User: The target is a DNA mimic protein DMP19 C-terminal domain-containing protein from Blastococcus sp. TF02-9: MGHRVLGHPWRTGALPRVVCMTSVDVWSLYKTHADDRSLLSPAQRQVMAVCDWRQEVNADGFENYFRAWGGDTAEEALALLPTVLGDDWAKLLREGMDLLGSPYPIDADSRTNRIDQGQFTDALNGLDERFYALEGSTDADARLNDFVRTEAVGEWPPQNRGPERSFFGRLRRQR

The starting binder is a nanobody: DVQLQASGGGSVQAGGSLRLSCVASQNISSFNAMGWYRQVPGSQRERVALIFSGTTFYAGSVEGRFTISRDNAKNSIYLQMNNLKPEDSAVYYCRAVDRRSYWGQGTQVTVSS

Modelled complex:
């Protein structure tokens, strides 16, 4: 019996050369799967959550991450960070989440209300600077790419969507 | 220490095109991220486009119409803006991030009906 991956139907129309299994990168996976995670495994969801955090903070800071949909997946991101990026990354996200209280509010409206009531702007700006320093001193892409290429993450489901969606489709709210 | 110079704004009729440029005072390959943002007076600044990790991201309102690009040899990023609409009228700012966030001066884009 040959390998299911090599002979599976999704090979017939699903694998563009840019995203062949040996060249898969985390940001190509993010653009393909971020808008519909319903078929992803827990590990794959955690990878998407780390990407949510990194792209939101690089784009617009921790405050926007928490006010927007990106903050919905903070607990999933936190679960993976020690393994893939290290304890200093995990500590940073945990500090931001702790500002919003315990338990961490999963919905964006509750997080927004706590930010508005708590006056955390200076603290969140300080977290931004620490985040940017970590990005500058860590090859986070290389570490995430190594992780998604392991058998522990497994195969990603084929994408059968219409025309390519906006990659900032998750930027519906601007702050 | 980091200087960003944005330019290329102007007035156009709806459906027109503009190309914005942002020149950095240092090698742009050293930045974690670079992007374009816009602000209408009295409103919060909003993101438009981002280059991060060699990947481009766009706000839904500009997807398919705007293209961000970079030219390392010229230490520049660009925003090609096609099929402009009156709601695209704003001051456009470029931003770069390394250990800190840096902003360029704005360049005005005005799109008339």
């Amino acid at each position: 019996m040959g390998h299911r991956v090599l002979g599976h139907p999704w090979r017939t129309g699903a694998l563009p050369r840019v995203v062949c299994m040996t060249s898969v990168d985390v940001w190509s996976l993010y653009k393909t799967h971020a808008d519909d995670r319903s078929l992803l495994s827990p590990a794959q969801r955690q990878v998407m959550a780390v990407c949510d955090w990194r792209q939101e903070v690089n784009a617009d800071g921790f405050e926007n991450y928490f006010r927007a949909w990106g903050g919905d997946t903070a607990e999933e991101a936190l679960a993976l960070l020690p393994t893939v990026l290290g304890d200093d990354w995990a500590k940073l996200l945990r500090e931001g989440m702790d500002l919003l209280g315990s338990p961490y509010p999963i919905d964006a409206d509750s997080r927004t209300n706590r930010i508005d009531q708590g006056q955390f702007t200076d603290a969140l700006n300080g977290l931004d600077e620490r985040f940017y320093a970590l990005e500058g001193s860590t090859d986070a892409d290389a570490r995430l790419n190594d992780f998604v290429r392991t058998e522990a993450v497994g195969e990603w489901p084929p994408q059968n969507r219409g025309p390519e969606r906006s990659f900032f489709g998750r930027l519906r709210r601007q702050r | 220490d980091v200087q960003l110079q944005a330019s290329g704004g102007g007035s156009v009729q709806a459906g027109g095109s503009l190309r914005l440029s942002c020149v950095a005072s240092q090698n742009i390959s050293s930045f974690n991220a670079m992007g374009w943002y816009r602000q209408v007076p009295g409103s919060q600044r909003e993101r438009v486009a981002l280059i991060f990790s060699g990947t481009t991201f766009y706000a839904g309102s500009v997807e398919g119409r705007f293209t961000i690009s970079r030219d390392n040899a010229k230490n520049s990023i660009y925003l090609q803006m096609n099929n402009l609409k009156p709601e695209d009228s704003a001051v456009y700012y470029c931003r770069a991030v390394d250990r800190r966030s840096y902003w360029g001066q704005g360049t005005q884009v005005t799109v008339s009906s």

Where do they meet?

Advisor: At a mostly helical site. Numbering each chain sequentially, without an antibody scheme, binder Phe52 and Phe57 in CDR2 lie against a patch including target Trp27 and Gln55. Binder framework Arg47 forms salt bridges with target Glu56 and Asp60, while Arg95 in CDR3 hydrogen-bonds to the target backbone at Asn58 and Ala59. All structures and binding effects here are computed, so they are plausible estimates rather than measurements.

User: What happens with Asn32→Val, Asp98→Arg and Arg99→Gly in the binder?

Advisor: This mutant is predicted to be beneficial and becomes the running best. Val32 in CDR1 gives up asparagine's hydrogen bond to the target Tyr132 backbone but still rests on target Glu135. CDR3 positions 98 and 99 hardly engage the target before or after, so the contacts do not explain the gain.

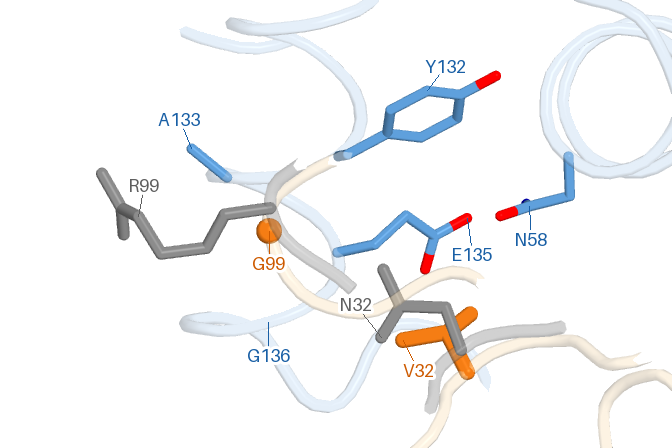
Asn32→Val and Arg99→Gly near target Tyr132 and Glu135, with old side chains gray, new ones orange and target residues blue. Only one of the repeated predictions is pictured each time, with dashes for its possible hydrogen bonds; only those that persist from model to model count as bonds in the text.

User: Building on that, what about Thr56→Gln, Phe57→Glu and Arg95→Trp?

Advisor: They are predicted to destabilize the complex greatly and are dropped. No reliable pose emerges, leaving only the old contacts to reason from. Glutamate would put a charge where Phe57 meets target Trp27, Tyr30, Phe167 and Phe168, and tryptophan probably cannot reproduce Arg95's hydrogen bonds.

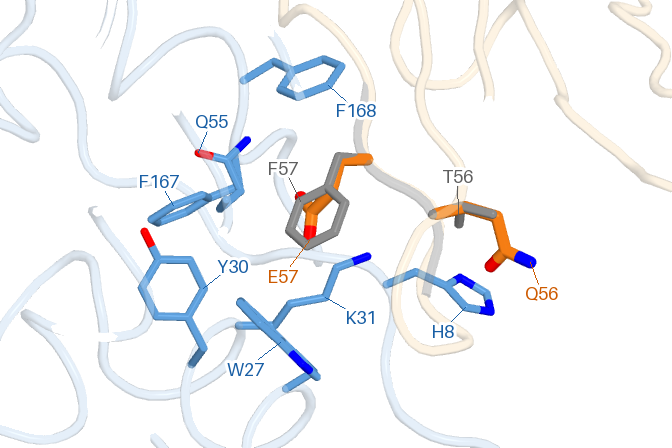
Phe57→Glu and Thr56→Gln laid onto the earlier pose, beside target Tyr30, Lys31 and Phe167.

User: And Val32→Phe, Arg95→Leu and Ser101→Phe?

Advisor: This mutant is far inferior by the score, and its placement is uncertain. Leucine's side chain cannot donate the hydrogen bonds that Arg95 gives target Asn58, Ala59 and Tyr132. That may matter, though either new ring could also crowd the interface.

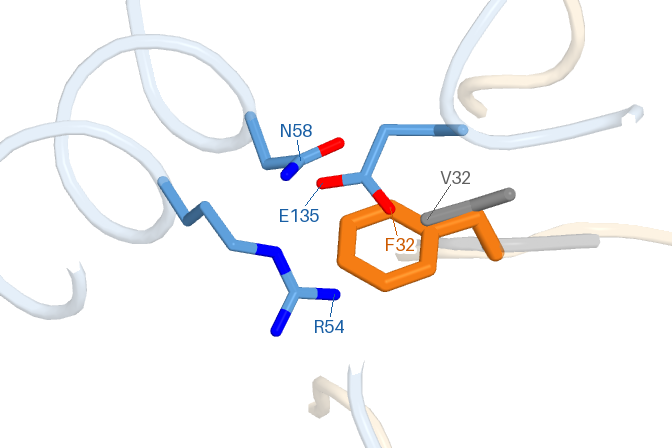
Val32→Phe laid onto the earlier pose, near target Arg54, Asn58 and Glu135.

User: How do Leu50→Ala, Thr55→Asn and Thr56→Gln fare?

Advisor: These CDR2 mutations are predicted to be deleterious, so the running best stands. Ala50 loses leucine's packing on target Ala59. Asn55 meets target Trp27 and hydrogen-bonds to target Lys31, but position 56 loses its backbone bond to that lysine, and binder Phe57 leaves target Tyr30. The losses apparently outweigh the gains.

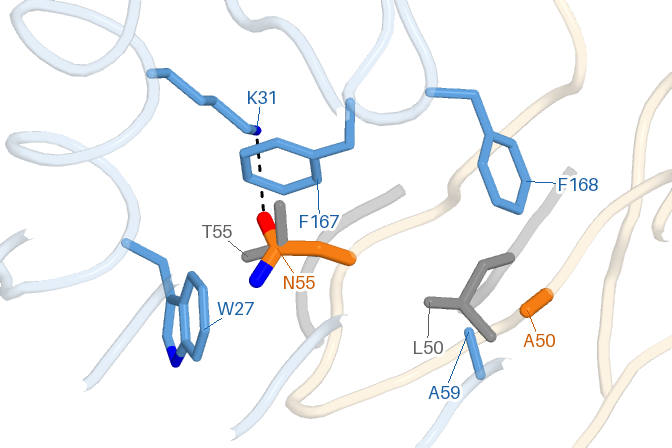
Thr55→Asn and Leu50→Ala with target Trp27, Lys31 and Ala59.

User: What about Leu50→Gly, Gly54→Ser and Ser101→Pro?

Advisor: The trio is predicted to stabilize the complex and is carried forward. Pro101 settles against target Tyr132, which serine only grazed, and proline rings often pack well on aromatics. Ser54 merely brushes target Asp25, but binder Ser53 now hydrogen-bonds to it instead of target Asp141, and binder Thr55 bonds to the target Ser28 backbone. Gly50 gives up target Ala59, which binder Arg47 now covers. No single mutation can take the credit.

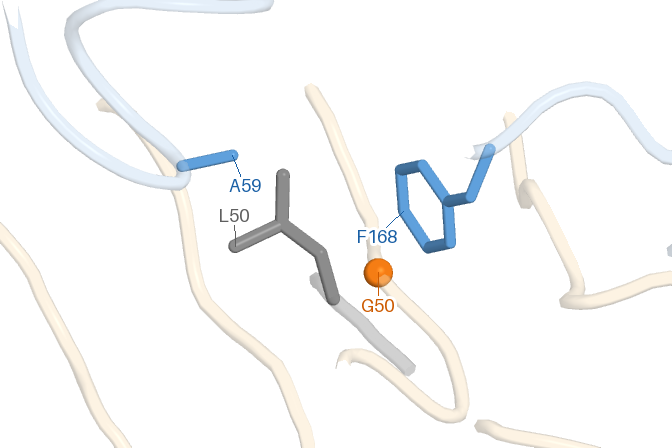
Leu50→Gly beside target Ala59 and Phe168.

User: What do Gly50→Lys, Tyr58→Leu and Ala59→Ile do?

Advisor: They are predicted to be highly damaging. Lys50 hydrogen-bonds to target Gln55 and Ile59 leans on target Phe168, while Leu58 stays peripheral. However, the binder shifts, losing its recent bonds to target Asp25 and Ser28. Accommodating the larger side chains may cost more than their contacts return.

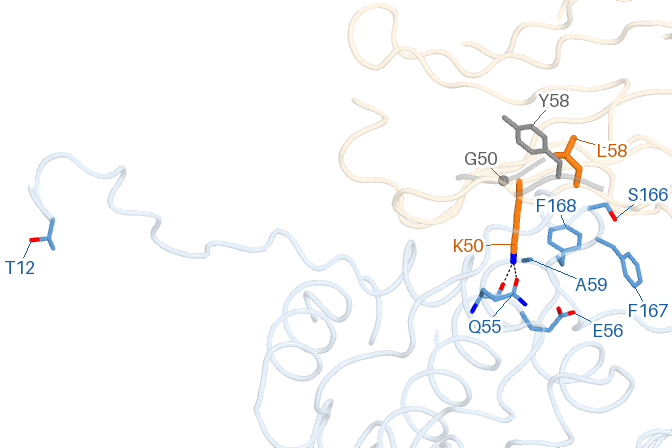
Gly50→Lys and Tyr58→Leu with target Gln55, Ala59 and Phe168.

User: And Val32→Arg, Phe52→Tyr and Ala59→Leu?

Advisor: By the score, this mutant is far inferior to the running best. Arg32 gains a salt bridge with target Asp139 but approaches target Arg54, which probably repels it. Tyr52 lacks phenylalanine's contact with target Asn58, and binder Arg47 loses its bridge to target Asp60. Leu59's new packing on target Phe168 apparently cannot compensate.

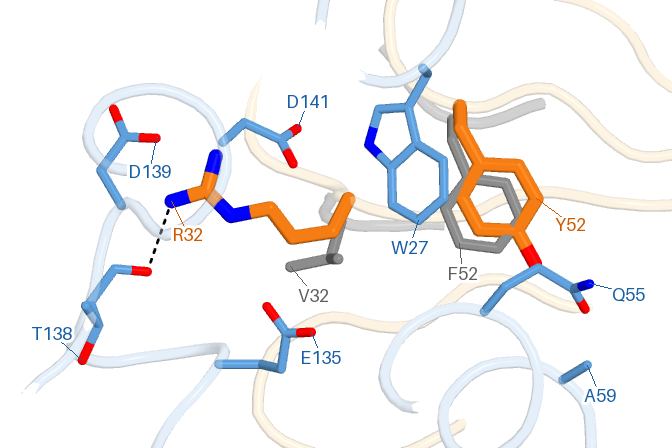
Val32→Arg and Phe52→Tyr with target Trp27, Gln55 and Asp139.

User: How about Phe57→Tyr, Ala59→Asp and Val97→Ala?

Advisor: A strongly deleterious effect is predicted. The pose moves, and Tyr57 keeps none of phenylalanine's packing on target Tyr30, Lys31, Phe167 and Phe168, perhaps because a hydroxyl suits that largely nonpolar patch poorly. The shorter Ala97 loses target Tyr132, and Asp59 only skims target Phe167.

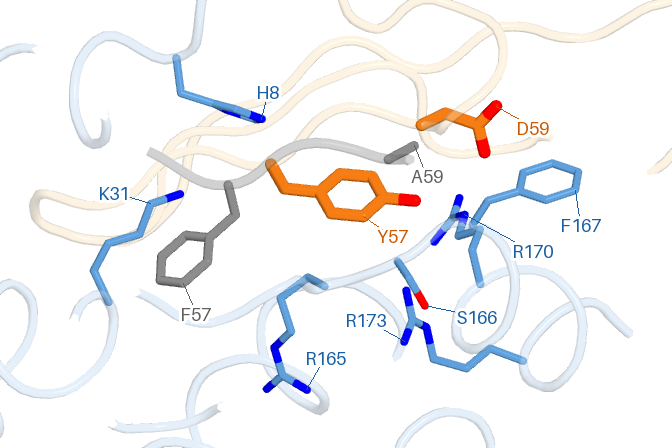
Phe57→Tyr and Ala59→Asp near target Lys31, Ser166 and Phe167.

User: What follows from Val32→Gln, Ser53→Arg and Thr56→Pro?

Advisor: Together they are predicted to destabilize the complex severely. Gln32 adds a hydrogen bond to target Asn58, but Arg53 trades serine's bond to target Asp25 for packing on target Asp141, without a salt bridge. CDR2 also loses its bonds from position 56 to target Lys31 and from Thr55 to target Ser28, suggesting that the loop sits less snugly.

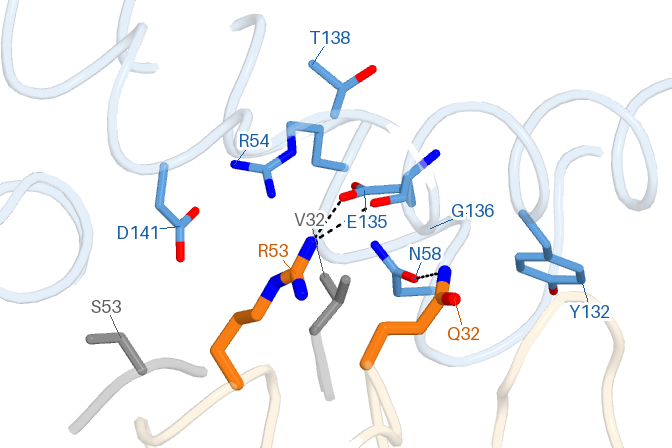
Ser53→Arg and Val32→Gln with target Asn58, Glu135 and Asp141.

User: And Thr56→Ser, Phe57→Tyr and Pro101→Ser?

Advisor: This combination is predicted to be very damaging. Ser101 still rests on target Tyr132, but the binder shifts and positions 56 and 57 lose steady contact with the target. Tyr57 has now disengaged in two mutants, which casts suspicion on it without isolating it.

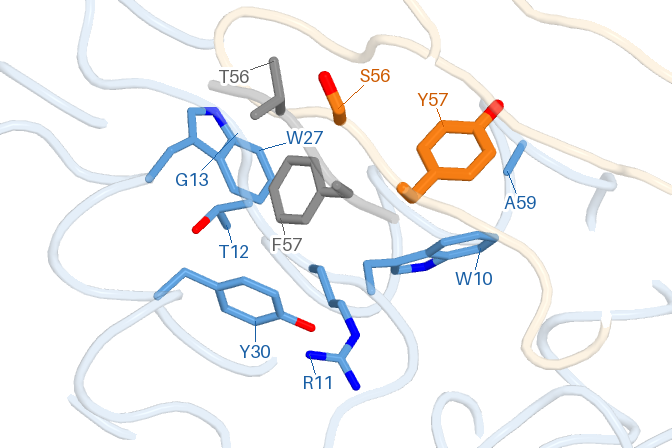
Phe57→Tyr and Thr56→Ser with target Trp10, Trp27 and Tyr30.

User: What about Ser54→Gly, Thr55→Phe and Gly99→Arg?

Advisor: The result is far inferior by the score. Phe55 keeps target Trp27 and Lys31 and reaches Phe167, but loses threonine's hydrogen bond to target Ser28. Its bulk may displace the loop, since the pose shifts, the bonds to target Asp25 and Lys31 vanish, and binder Phe57 leaves target Tyr30. Gly54 and Arg99 make little or no contact.

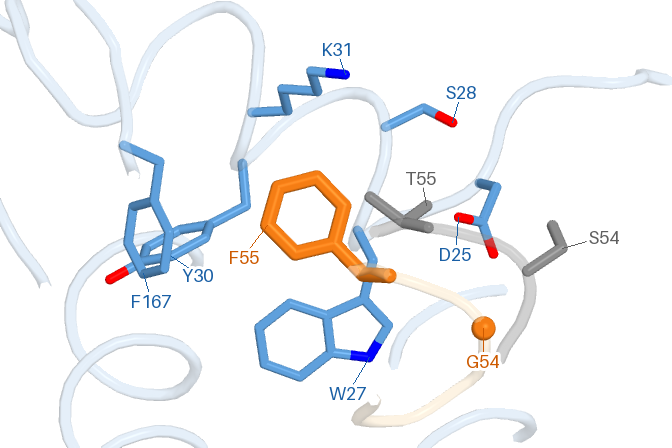
Thr55→Phe and Ser54→Gly beside target Asp25, Trp27, Ser28 and Lys31.

User: How do Gly50→Leu, Thr56→Pro and Arg100→Glu fare?

Advisor: They are predicted to be advantageous, giving a new running best. Leu50 regains its nonpolar packing on target Ala59, a plausible contributor. Pro56 keeps the backbone hydrogen bond to target Lys31, as its carbonyl can still accept one, so proline need not break that bond as it seemed to earlier. Glu100 remains marginal, and binder Arg95 loses its bond to target Tyr132 while keeping those to the target backbone.

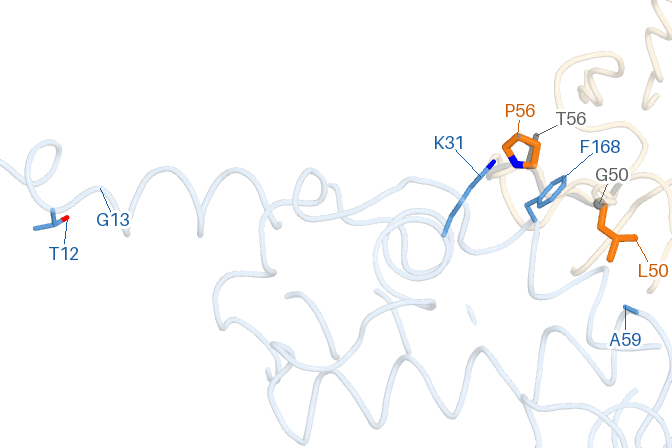
Thr56→Pro and Gly50→Leu with target Lys31, Ala59 and Phe168.

User: What happens with Phe52→Arg, Val97→Lys and Pro101→Glu?

Advisor: This mutant is predicted to be severely deleterious, and it has no trustworthy pose. Each mutation puts a charge on a nonpolar contact: Phe52 lies on target Trp27, Gln55 and Asn58, and Val97 and Pro101 on target Tyr132. Disrupted packing is a likely explanation.

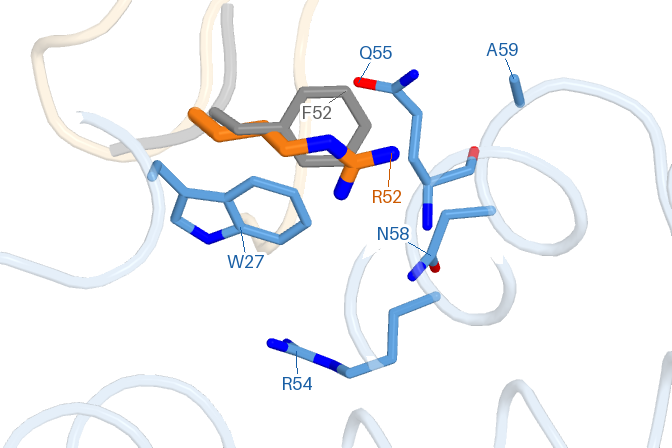
Phe52→Arg with target Trp27, Arg54, Gln55 and Asn58.

User: And Pro56→Gln, Arg95→Glu and Pro101→Ser?

Advisor: They are predicted to destabilize the complex greatly. The binder adopts a different pose, with Gln56 disengaged, Glu95 grazing target Phe120 and Ser101 hydrogen-bonding to target Arg114. Glutamate cannot replace arginine as a donor to the backbone carbonyls of target Asn58 and Ala59, which may release an anchor.

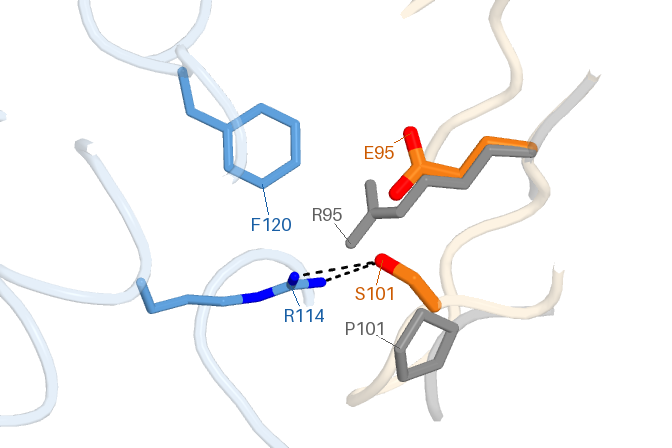
Arg95→Glu and Pro101→Ser near target Arg114 and Phe120, with the old binder laid onto the new pose.

User: What about Ser53→Gln, Phe57→Glu and Gly99→Leu?

Advisor: The set is predicted to be highly damaging, and the mutant cannot be placed with confidence. Ser53 and Gly99 make only faint contacts in the running best, whereas Phe57 nestles against target Tyr30, Lys31 and Phe167. A carboxylate there is the main suspect, though the other two mutations add bulk.

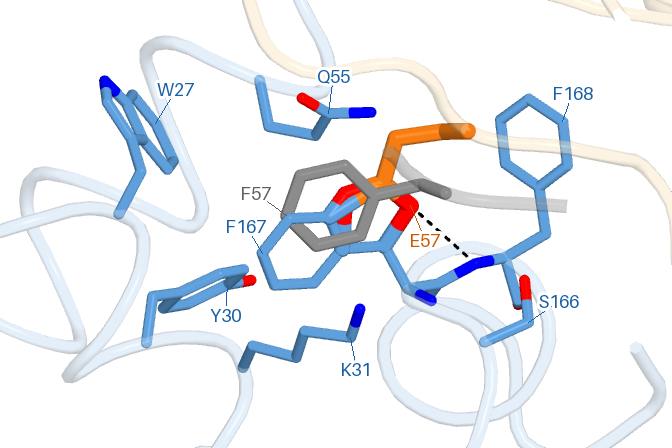
Phe57→Glu beside target Tyr30, Lys31 and Phe167.

User: Which design is best overall?

Advisor: The one carrying Asn32→Val, Gly54→Ser, Thr56→Pro, Asp98→Arg, Arg99→Gly, Arg100→Glu and Ser101→Pro, with Leu50 restored. It is far superior to the start by the score, and its interface is confidently predicted.

Its sequence is: DVQLQASGGGSVQAGGSLRLSCVASQNISSFVAMGWYRQVPGSQRERVALIFSSTPFYAGSVEGRFTISRDNAKNSIYLQMNNLKPEDSAVYYCRAVRGEPYWGQGTQVTVSS

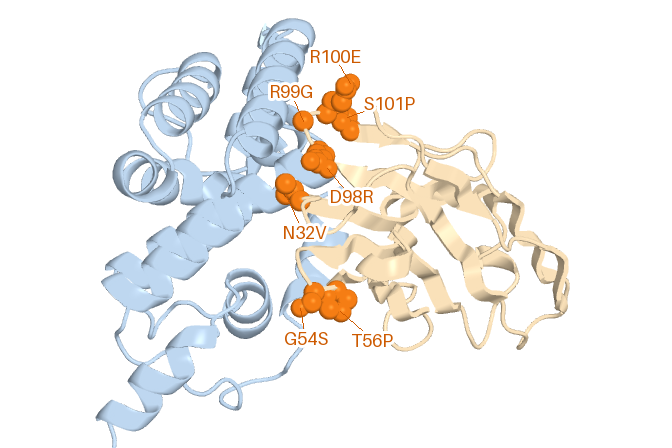
The whole final complex, with the target pale blue, the binder pale orange and side chains that differ from the start as orange spheres.

User: What does this target want from a binder?

Advisor: The predictions favor phenylalanine at binder position 52, against target Trp27, Gln55 and Asn58, and at 57, against target Tyr30, Lys31 and Phe167. They favor Arg95 as a donor to the target backbone, a small polar Thr55 by target Ser28, and compact nonpolar Val97 and Pro101 on target Tyr132. Binder Arg47 pairs with target Glu56 and Asp60, and binder Tyr37 bonds to the target Ala59 backbone, though neither is varied. Leucine and glycine at binder position 50 both appear in improved mutants, while threonine or proline at 56 can keep the backbone bond to target Lys31.

Because the mutations come in groups, each preference is an inference. With that caution, the predictions argue against charges or hydroxyls at binder positions 52 and 57, replacing Arg95, and bulkier side chains at 32, 53, 55 and 59.